# Substitutions in a minibinder modelled against ClpS

The target was the ATP-dependent Clp protease adapter protein ClpS from Micrococcales: MVSHSSRHVTLSSESSAELSPEGGVGLLERVEPETPWKVIVWNDPVNLMSYVTYVFRAHFGFSESKARTLMMAVHQEGKAIVFTGGREEAERHTSALHGYGLWATFEKDSGE

The starting design was a minibinder of 74 residues: SYYYDQLKKVLDELGQIDPDSFKSARSKQLFELFTAFGKDMKANASQLSDDEKIQLISELEDFKKQMKKILANQ

Folding the sequences together gives this model.
Amino acid sequence: MVSHSSRHVTLSSESSAELSPEGGVGLLERVEPETPWKVIVWNDPVNLMSYVTYVFRAHFGFSESKARTLMMAVHQEGKAIVFTGGREEAERHTSALHGYGLWATFEKDSGE
Amino acid sequence: SYYYDQLKKVLDELGQIDPDSFKSARSKQLFELFTAFGKDMKANASQLSDDEKIQLISELEDFKKQMKKILANQ
């Protein structure tokens, strides 16, 4: 099952979990029909690197190489973007990652 | 093999920790998820290289230390 679709409508109202990551600018002006949302996985001190790699492969279908690259970004840089696309899909991914025990959030990509 | 025996040893040691000893639901969840993952990797150890086993052992040893620290501090 593919999760990289980005055509979903992305009117950012705050989900119950988080306030909108808005950049202080209103939604009303220069509008793209779908503002991309990103899902971020954050480093957790107790993470097993091998487990994180496994989750990225199992949930997103990434290659081993891509999954390891993202895992290393989480481990070494504190976070990695694992998805960009519509808001509803980003929220769904975030919830799934929480079910795997990973620390994840979603927010509007840049400028919003 | 040697690395399989070391993997088994660290997982046996983790298995001595009672998951109900964790006061935090998140700590209990992570303990159960990561321990189950380790056991699955041991069950499929023939598919792991020696380097992968070594890395997994190191990660599980560090995880064990962190879990014991949490238990000692709660």

The site comprised a target loop from D44 to L48, the following helix bearing M49, S50, Y51 and Y54, and a nearby patch around H98 to G101. From binder helix 2, R26 formed a salt bridge with target D44, while F34 and F37 covered target L48 and Y51. From binder helix 3, E59 hydrogen-bonded to target M49 and S50, and L60, F63, Q66 and M67 lined the loop.

All structures and outcomes were computed, with candidates judged by a score of the predicted interface and not by experiment. Each candidate was built from, and compared with, the best design so far, called the reference. All substitutions were in the binder.

## Helix 3 and the target loop

Q66K gave a far poorer predicted binder. Binder Q66 had donated or accepted a hydrogen bond at the backbone of target V46. The variant could not be placed reliably on the target, so the lysine's contacts were unknown.

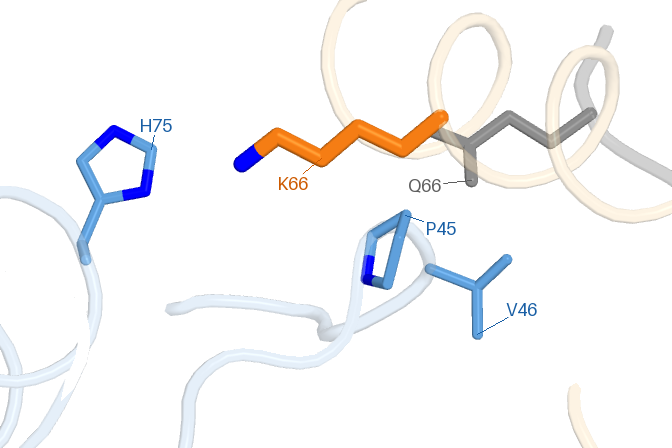
Q66K laid onto the earlier pose, with the old side chain gray, the new one orange, and target P45, V46 and H75 blue. Only one of the repeated predictions is pictured each time, with dashes for its possible hydrogen bonds; only those that persist from model to model count as bonds in the text.

K69A was predicted to strengthen binding and was carried forward. Neither side chain at this helix 3 position made a lasting contact with the target, so the contacts did not explain the gain.

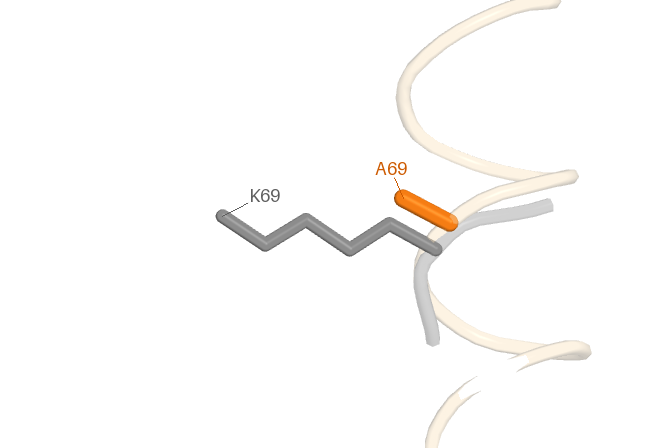
K69A, with no target residue near enough to be drawn.

L60V/Q66R made predicted binding much weaker. In the new reference, binder L60 rested against target L48, and Q66 only grazed target P45, V46 and N47. No dependable pose emerged, and the effects of the shorter valine and the charged arginine could not be separated.

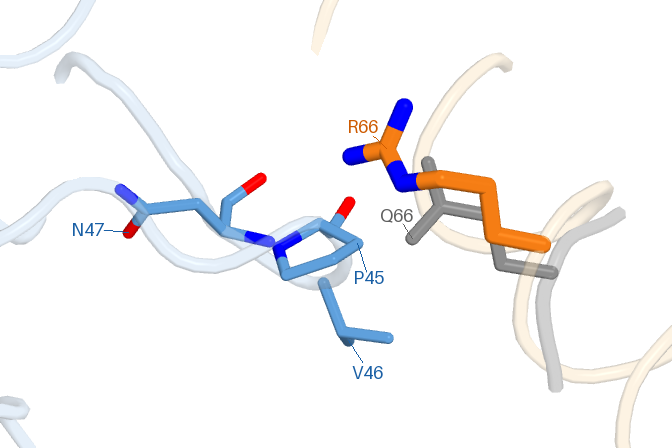
Q66R laid onto the earlier pose beside target P45, V46 and N47.

E59K/F63Y was far inferior by the score. Binder E59 had hydrogen-bonded to the backbone of target M49 and S50 and to the S50 side chain, while F63 lay against target V46. A carboxylate suits the exposed backbone amides at the start of a helix, so charge reversal may have contributed, although the variant had no reliable pose to inspect.

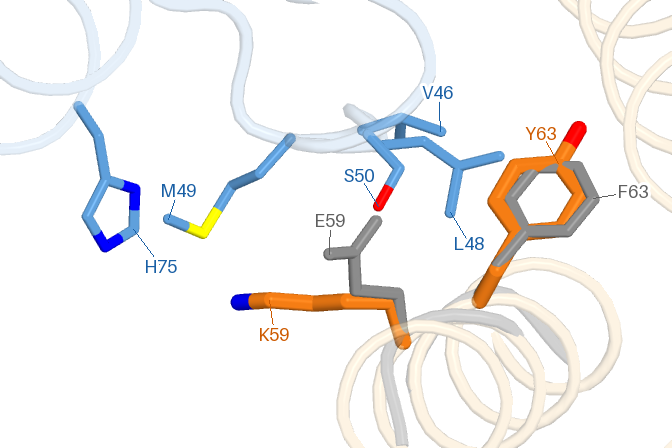
E59K/F63Y superimposed on the earlier pose near target V46, L48, M49 and S50.

Q29S/F63K was expected to be a much weaker binder. Binder Q29 had only brushed target H98 and G101, whereas F63 covered target V46. The variant's placement was uncertain, but a charge beside that valine was a plausible cost.

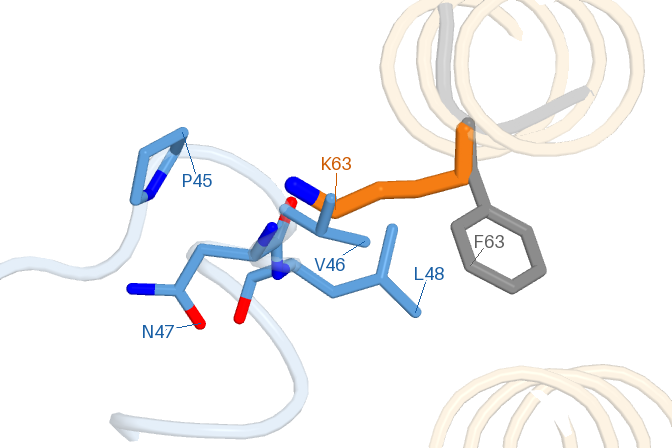
F63K laid onto the earlier pose along target P45 to L48.

Q66K, now on the K69A background, was predicted to weaken binding greatly. Again no trustworthy pose resulted. The glutamine's slight contact with the target loop did not account for so large a loss.

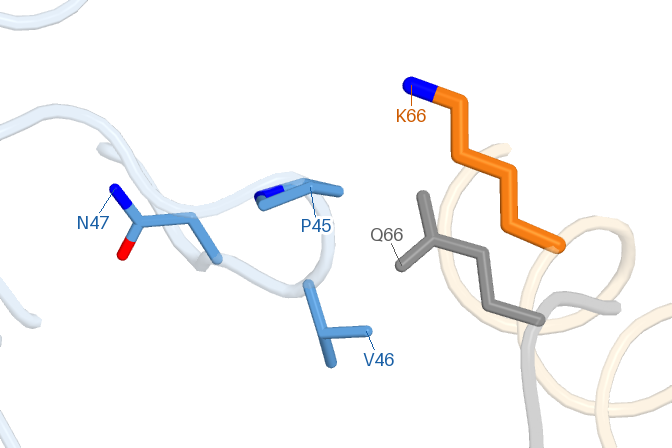
Q66K superimposed on the earlier pose beside target P45, V46 and N47.

## The surface around target L48, S50 and Y51

F37L produced a far poorer predicted binder. The ring of binder F37 had spanned target L48, S50, Y51 and Y54, and without it the pose was unresolved. Leucine is also hydrophobic but was probably too small to cover this broad, partly aromatic surface.

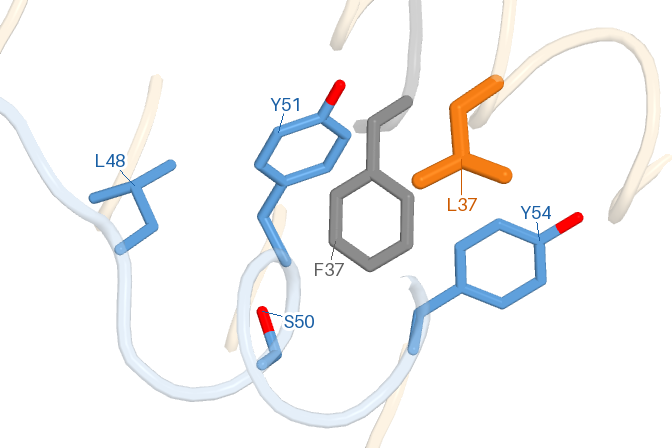
F37L with target L48, S50, Y51 and Y54.

With E59A, predicted binding was much weaker, and no pose was well supported. Alanine cannot make the glutamate's hydrogen bonds to target M49 and S50, so this single substitution suggested that they helped anchor the binder.

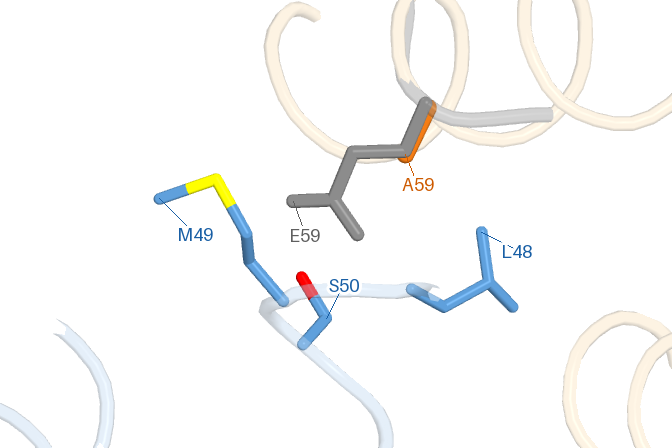
E59A laid onto the earlier pose at target L48, M49 and S50.

L33A/F34L was inferior by the score. Binder position 33 stayed in marginal contact with target Y51 and Y100. Binder L34 kept the phenylalanine's packing with target L48 and Y51 but no longer reached V46 or N47. New hydrogen bonds from binder Q29 to the backbone of target H98 and G99 apparently did not compensate.

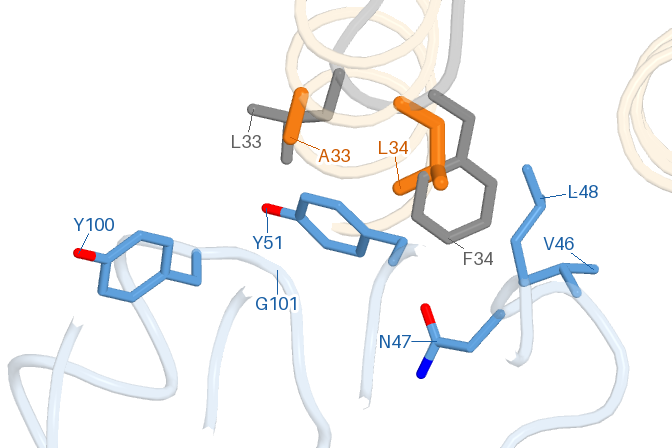
L33A/F34L among target V46, N47, L48, Y51, Y100 and G101.

F34Y/Q55Y was expected to be a far weaker binder. Binder Y34 exchanged packing against target V46 for a hydrogen bond to its backbone, and Y55 merely skimmed target M49 and S50. Binder L60 and M67 lost their contacts with target L48 and V46, respectively, which may have outweighed the added bond.

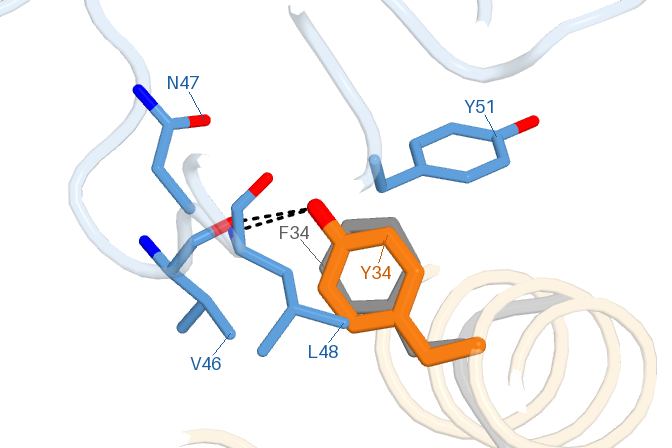
F34Y with target V46, N47, L48 and Y51.

## The edge at target D44 to V46

Q29L/L30N sharply weakened predicted binding. The binder adopted a different pose, in which position 29 left target H98 and G101 and settled against L48. Binder L30 had rested on target V46 in the reference, whereas N30 found no consistent partner.

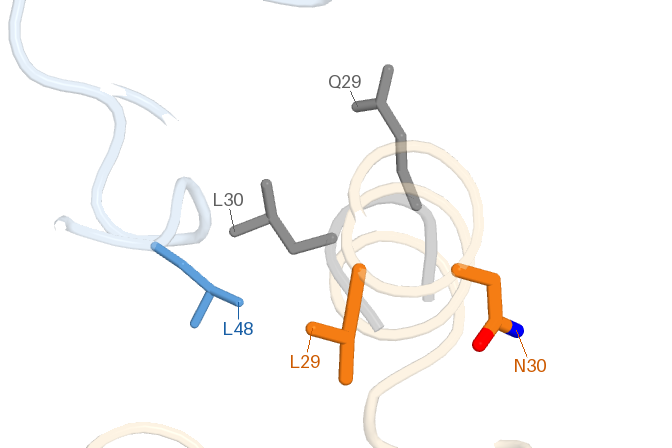
Q29L/L30N near target L48, with the old binder laid onto the new pose.

L30Q/Q66K was a better predicted binder and became the reference. Binder Q30 retained the packing with target V46 and added a hydrogen bond to D44. Binder K66 replaced a glancing contact with packing against target P45 and V46 and a hydrogen bond to the P45 backbone. Binder Q29 also bonded to the backbone of target H98, and L33 closed onto target Y100. Because Q66K alone had fared badly on the same background, L30Q made the difference, perhaps by seating the loop within the lysine's reach.

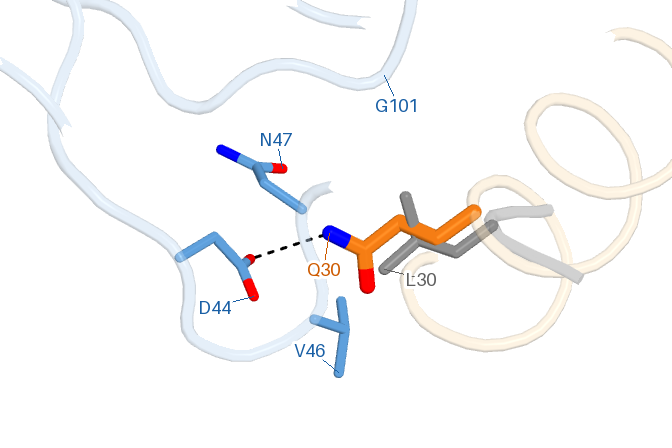
L30Q with target D44, V46, N47 and G101.

K66M was predicted to weaken binding severely. Methionine is similar in length to lysine but lacks its amine, and it kept neither the bond to target P45 nor the packing with P45 and V46. With binder Q30 present, the amine appeared to hold this side chain on the loop.

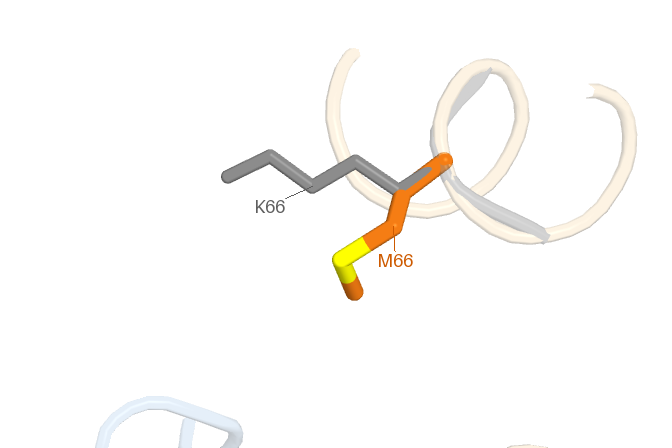
K66M with the old binder laid onto the new pose and no target residue close enough to draw.

## The centre of the interface

L33F/E59D gave a poorer predicted binder. The pose shifted, and binder position 33 moved from target Y100 to M1 and Y51. The shorter binder D59 still bonded to target S50 but not to the M49 backbone. New polar contacts formed with target R57 and E64, but binder R26 and Q30 lost their links to target D44, and Q29 its bond to target H98, an apparently unfavorable trade.

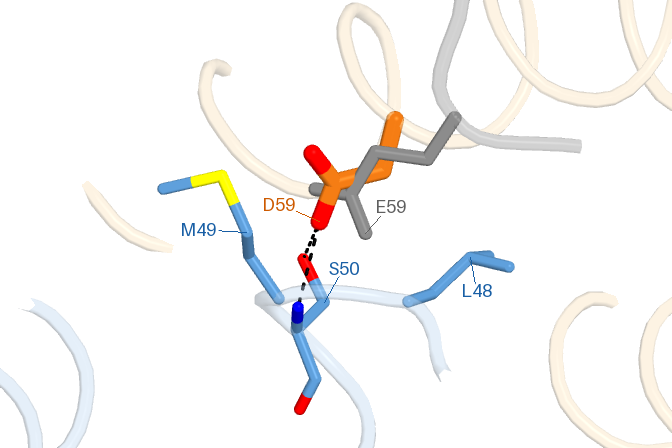
E59D with target L48, M49 and S50.

F34N/F63L was superior by the score, and both substitutions were retained. Binder N34 gave up target V46 but still fitted against N47, L48 and Y51, adding hydrogen bonds to N47 and the L48 backbone. Binder L63 contacted target L48, as F63 had in the reference. Satisfying the loop's polar groups may explain the gain, although neither substitution was tested alone.

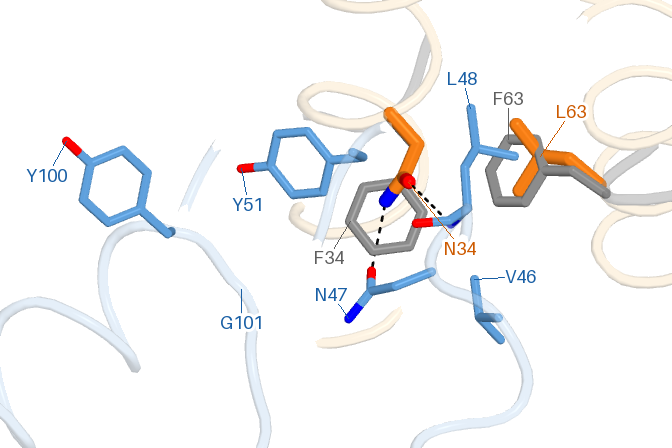
F34N/F63L among target V46, N47, L48, Y51, Y100 and G101.

F37W/L63I made predicted binding far weaker. Binder W37 kept the phenylalanine's partners and added a hydrogen bond to target S50, while I63 reached target V46 as well as L48. However, binder E59 lost its bond to the target S50 side chain, and N34 its packing with target Y51. The larger ring may have disturbed its neighbours, but the contacts did not clearly explain the size of the loss.

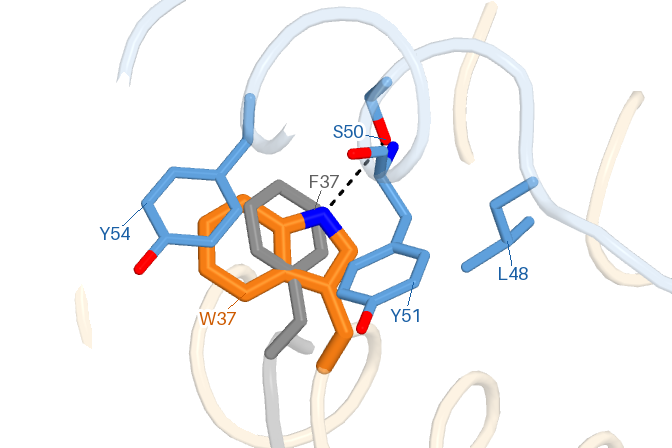
F37W with target L48, S50, Y51 and Y54.

E59A/L63K was far inferior by the score and could not be positioned with confidence. It removed the carboxylate that had bonded to target M49 and S50 and put a charge where leucine had met target L48. Either change could have been costly.

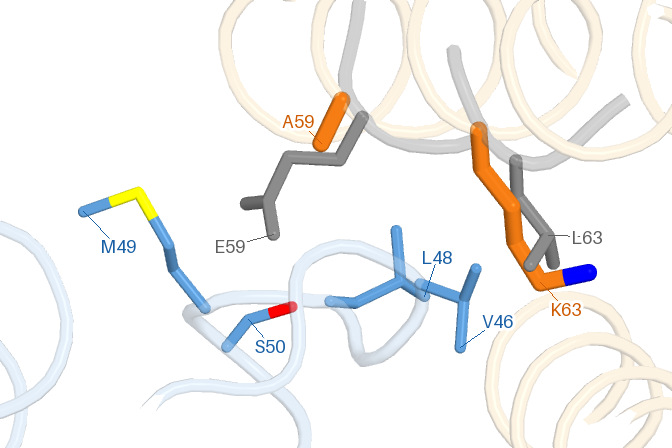
E59A/L63K laid onto the earlier pose near target V46, L48, M49 and S50.

E59V was expected to be a much weaker binder, and its pose was likewise unresolved. Binder E59 had both packed and hydrogen-bonded along target L48 to S50, and a small nonpolar side chain seemed unable to fill that role.

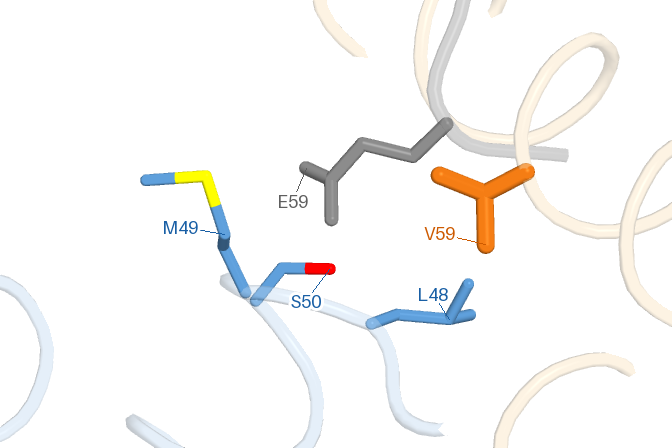
E59V superimposed on the earlier pose at target L48, M49 and S50.

L56F/L63F left predicted binding essentially unchanged and was not kept. Binder F56 lay against target L48 and S50, where leucine had hardly reached L48, and F63 added contact with target V46. Binder F37 lost packing with target L48, and E59 with target L48 and M49, so gains and losses may have cancelled.

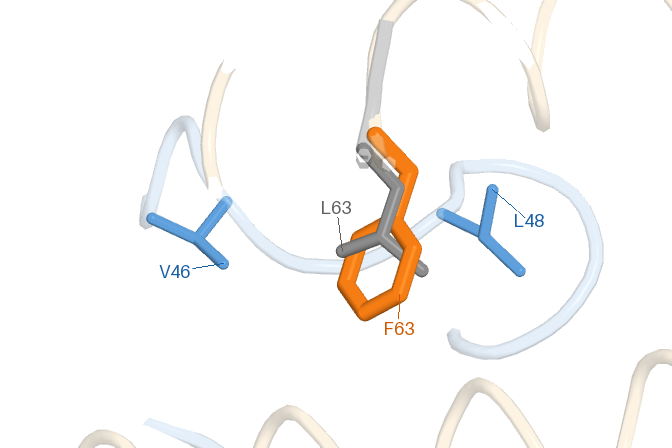
L63F with target V46 and L48.

## The interface as a whole

The best design carried L30Q/F34N/F63L/Q66K/K69A and was a far better predicted binder than the start, with a confidently modelled interface: SYYYDQLKKVLDELGQIDPDSFKSARSKQQFELNTAFGKDMKANASQLSDDEKIQLISELEDLKKKMKAILANQ

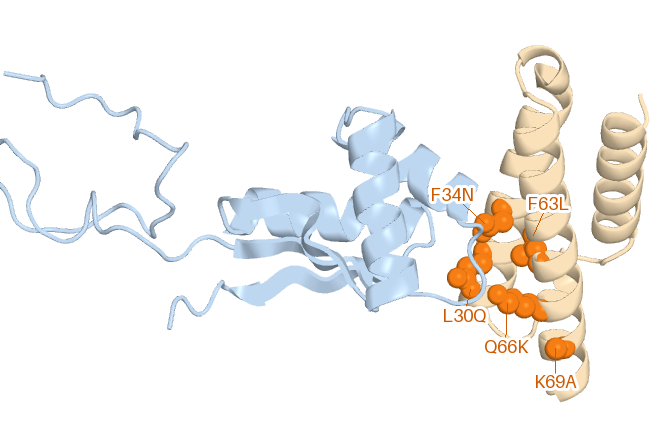
The final complex, with the target pale blue, the binder pale orange and side chains that differ from the start as orange spheres.

The predictions favored hydrophobic cover for target V46, L48, Y51 and Y54, supplied by binder F37, L60, L63 and M67, with L33 against target Y100. Phenylalanine was preferred at binder position 37, whereas position 63 accommodated leucine or phenylalanine.

Around this cover, they favored polar side chains of suitable reach. The clearest case was glutamate at binder position 59, facing target M49 and S50, since every candidate that replaced it fared worse. Binder R26 and Q30 engaged target D44, Q29 the backbone of target H98 and G99, and N34 target N47 and L48. Binder K66 bonded to the backbone of target P45, but was favored only alongside Q30.

The predictions argued against removing the carboxylate at binder position 59, shrinking F37, or introducing K66 while L30 remained. Less directly, paired substitutions counted against lysine at 63 and larger rings at 34 and 37, where an added hydrogen bond came with lost contacts nearby.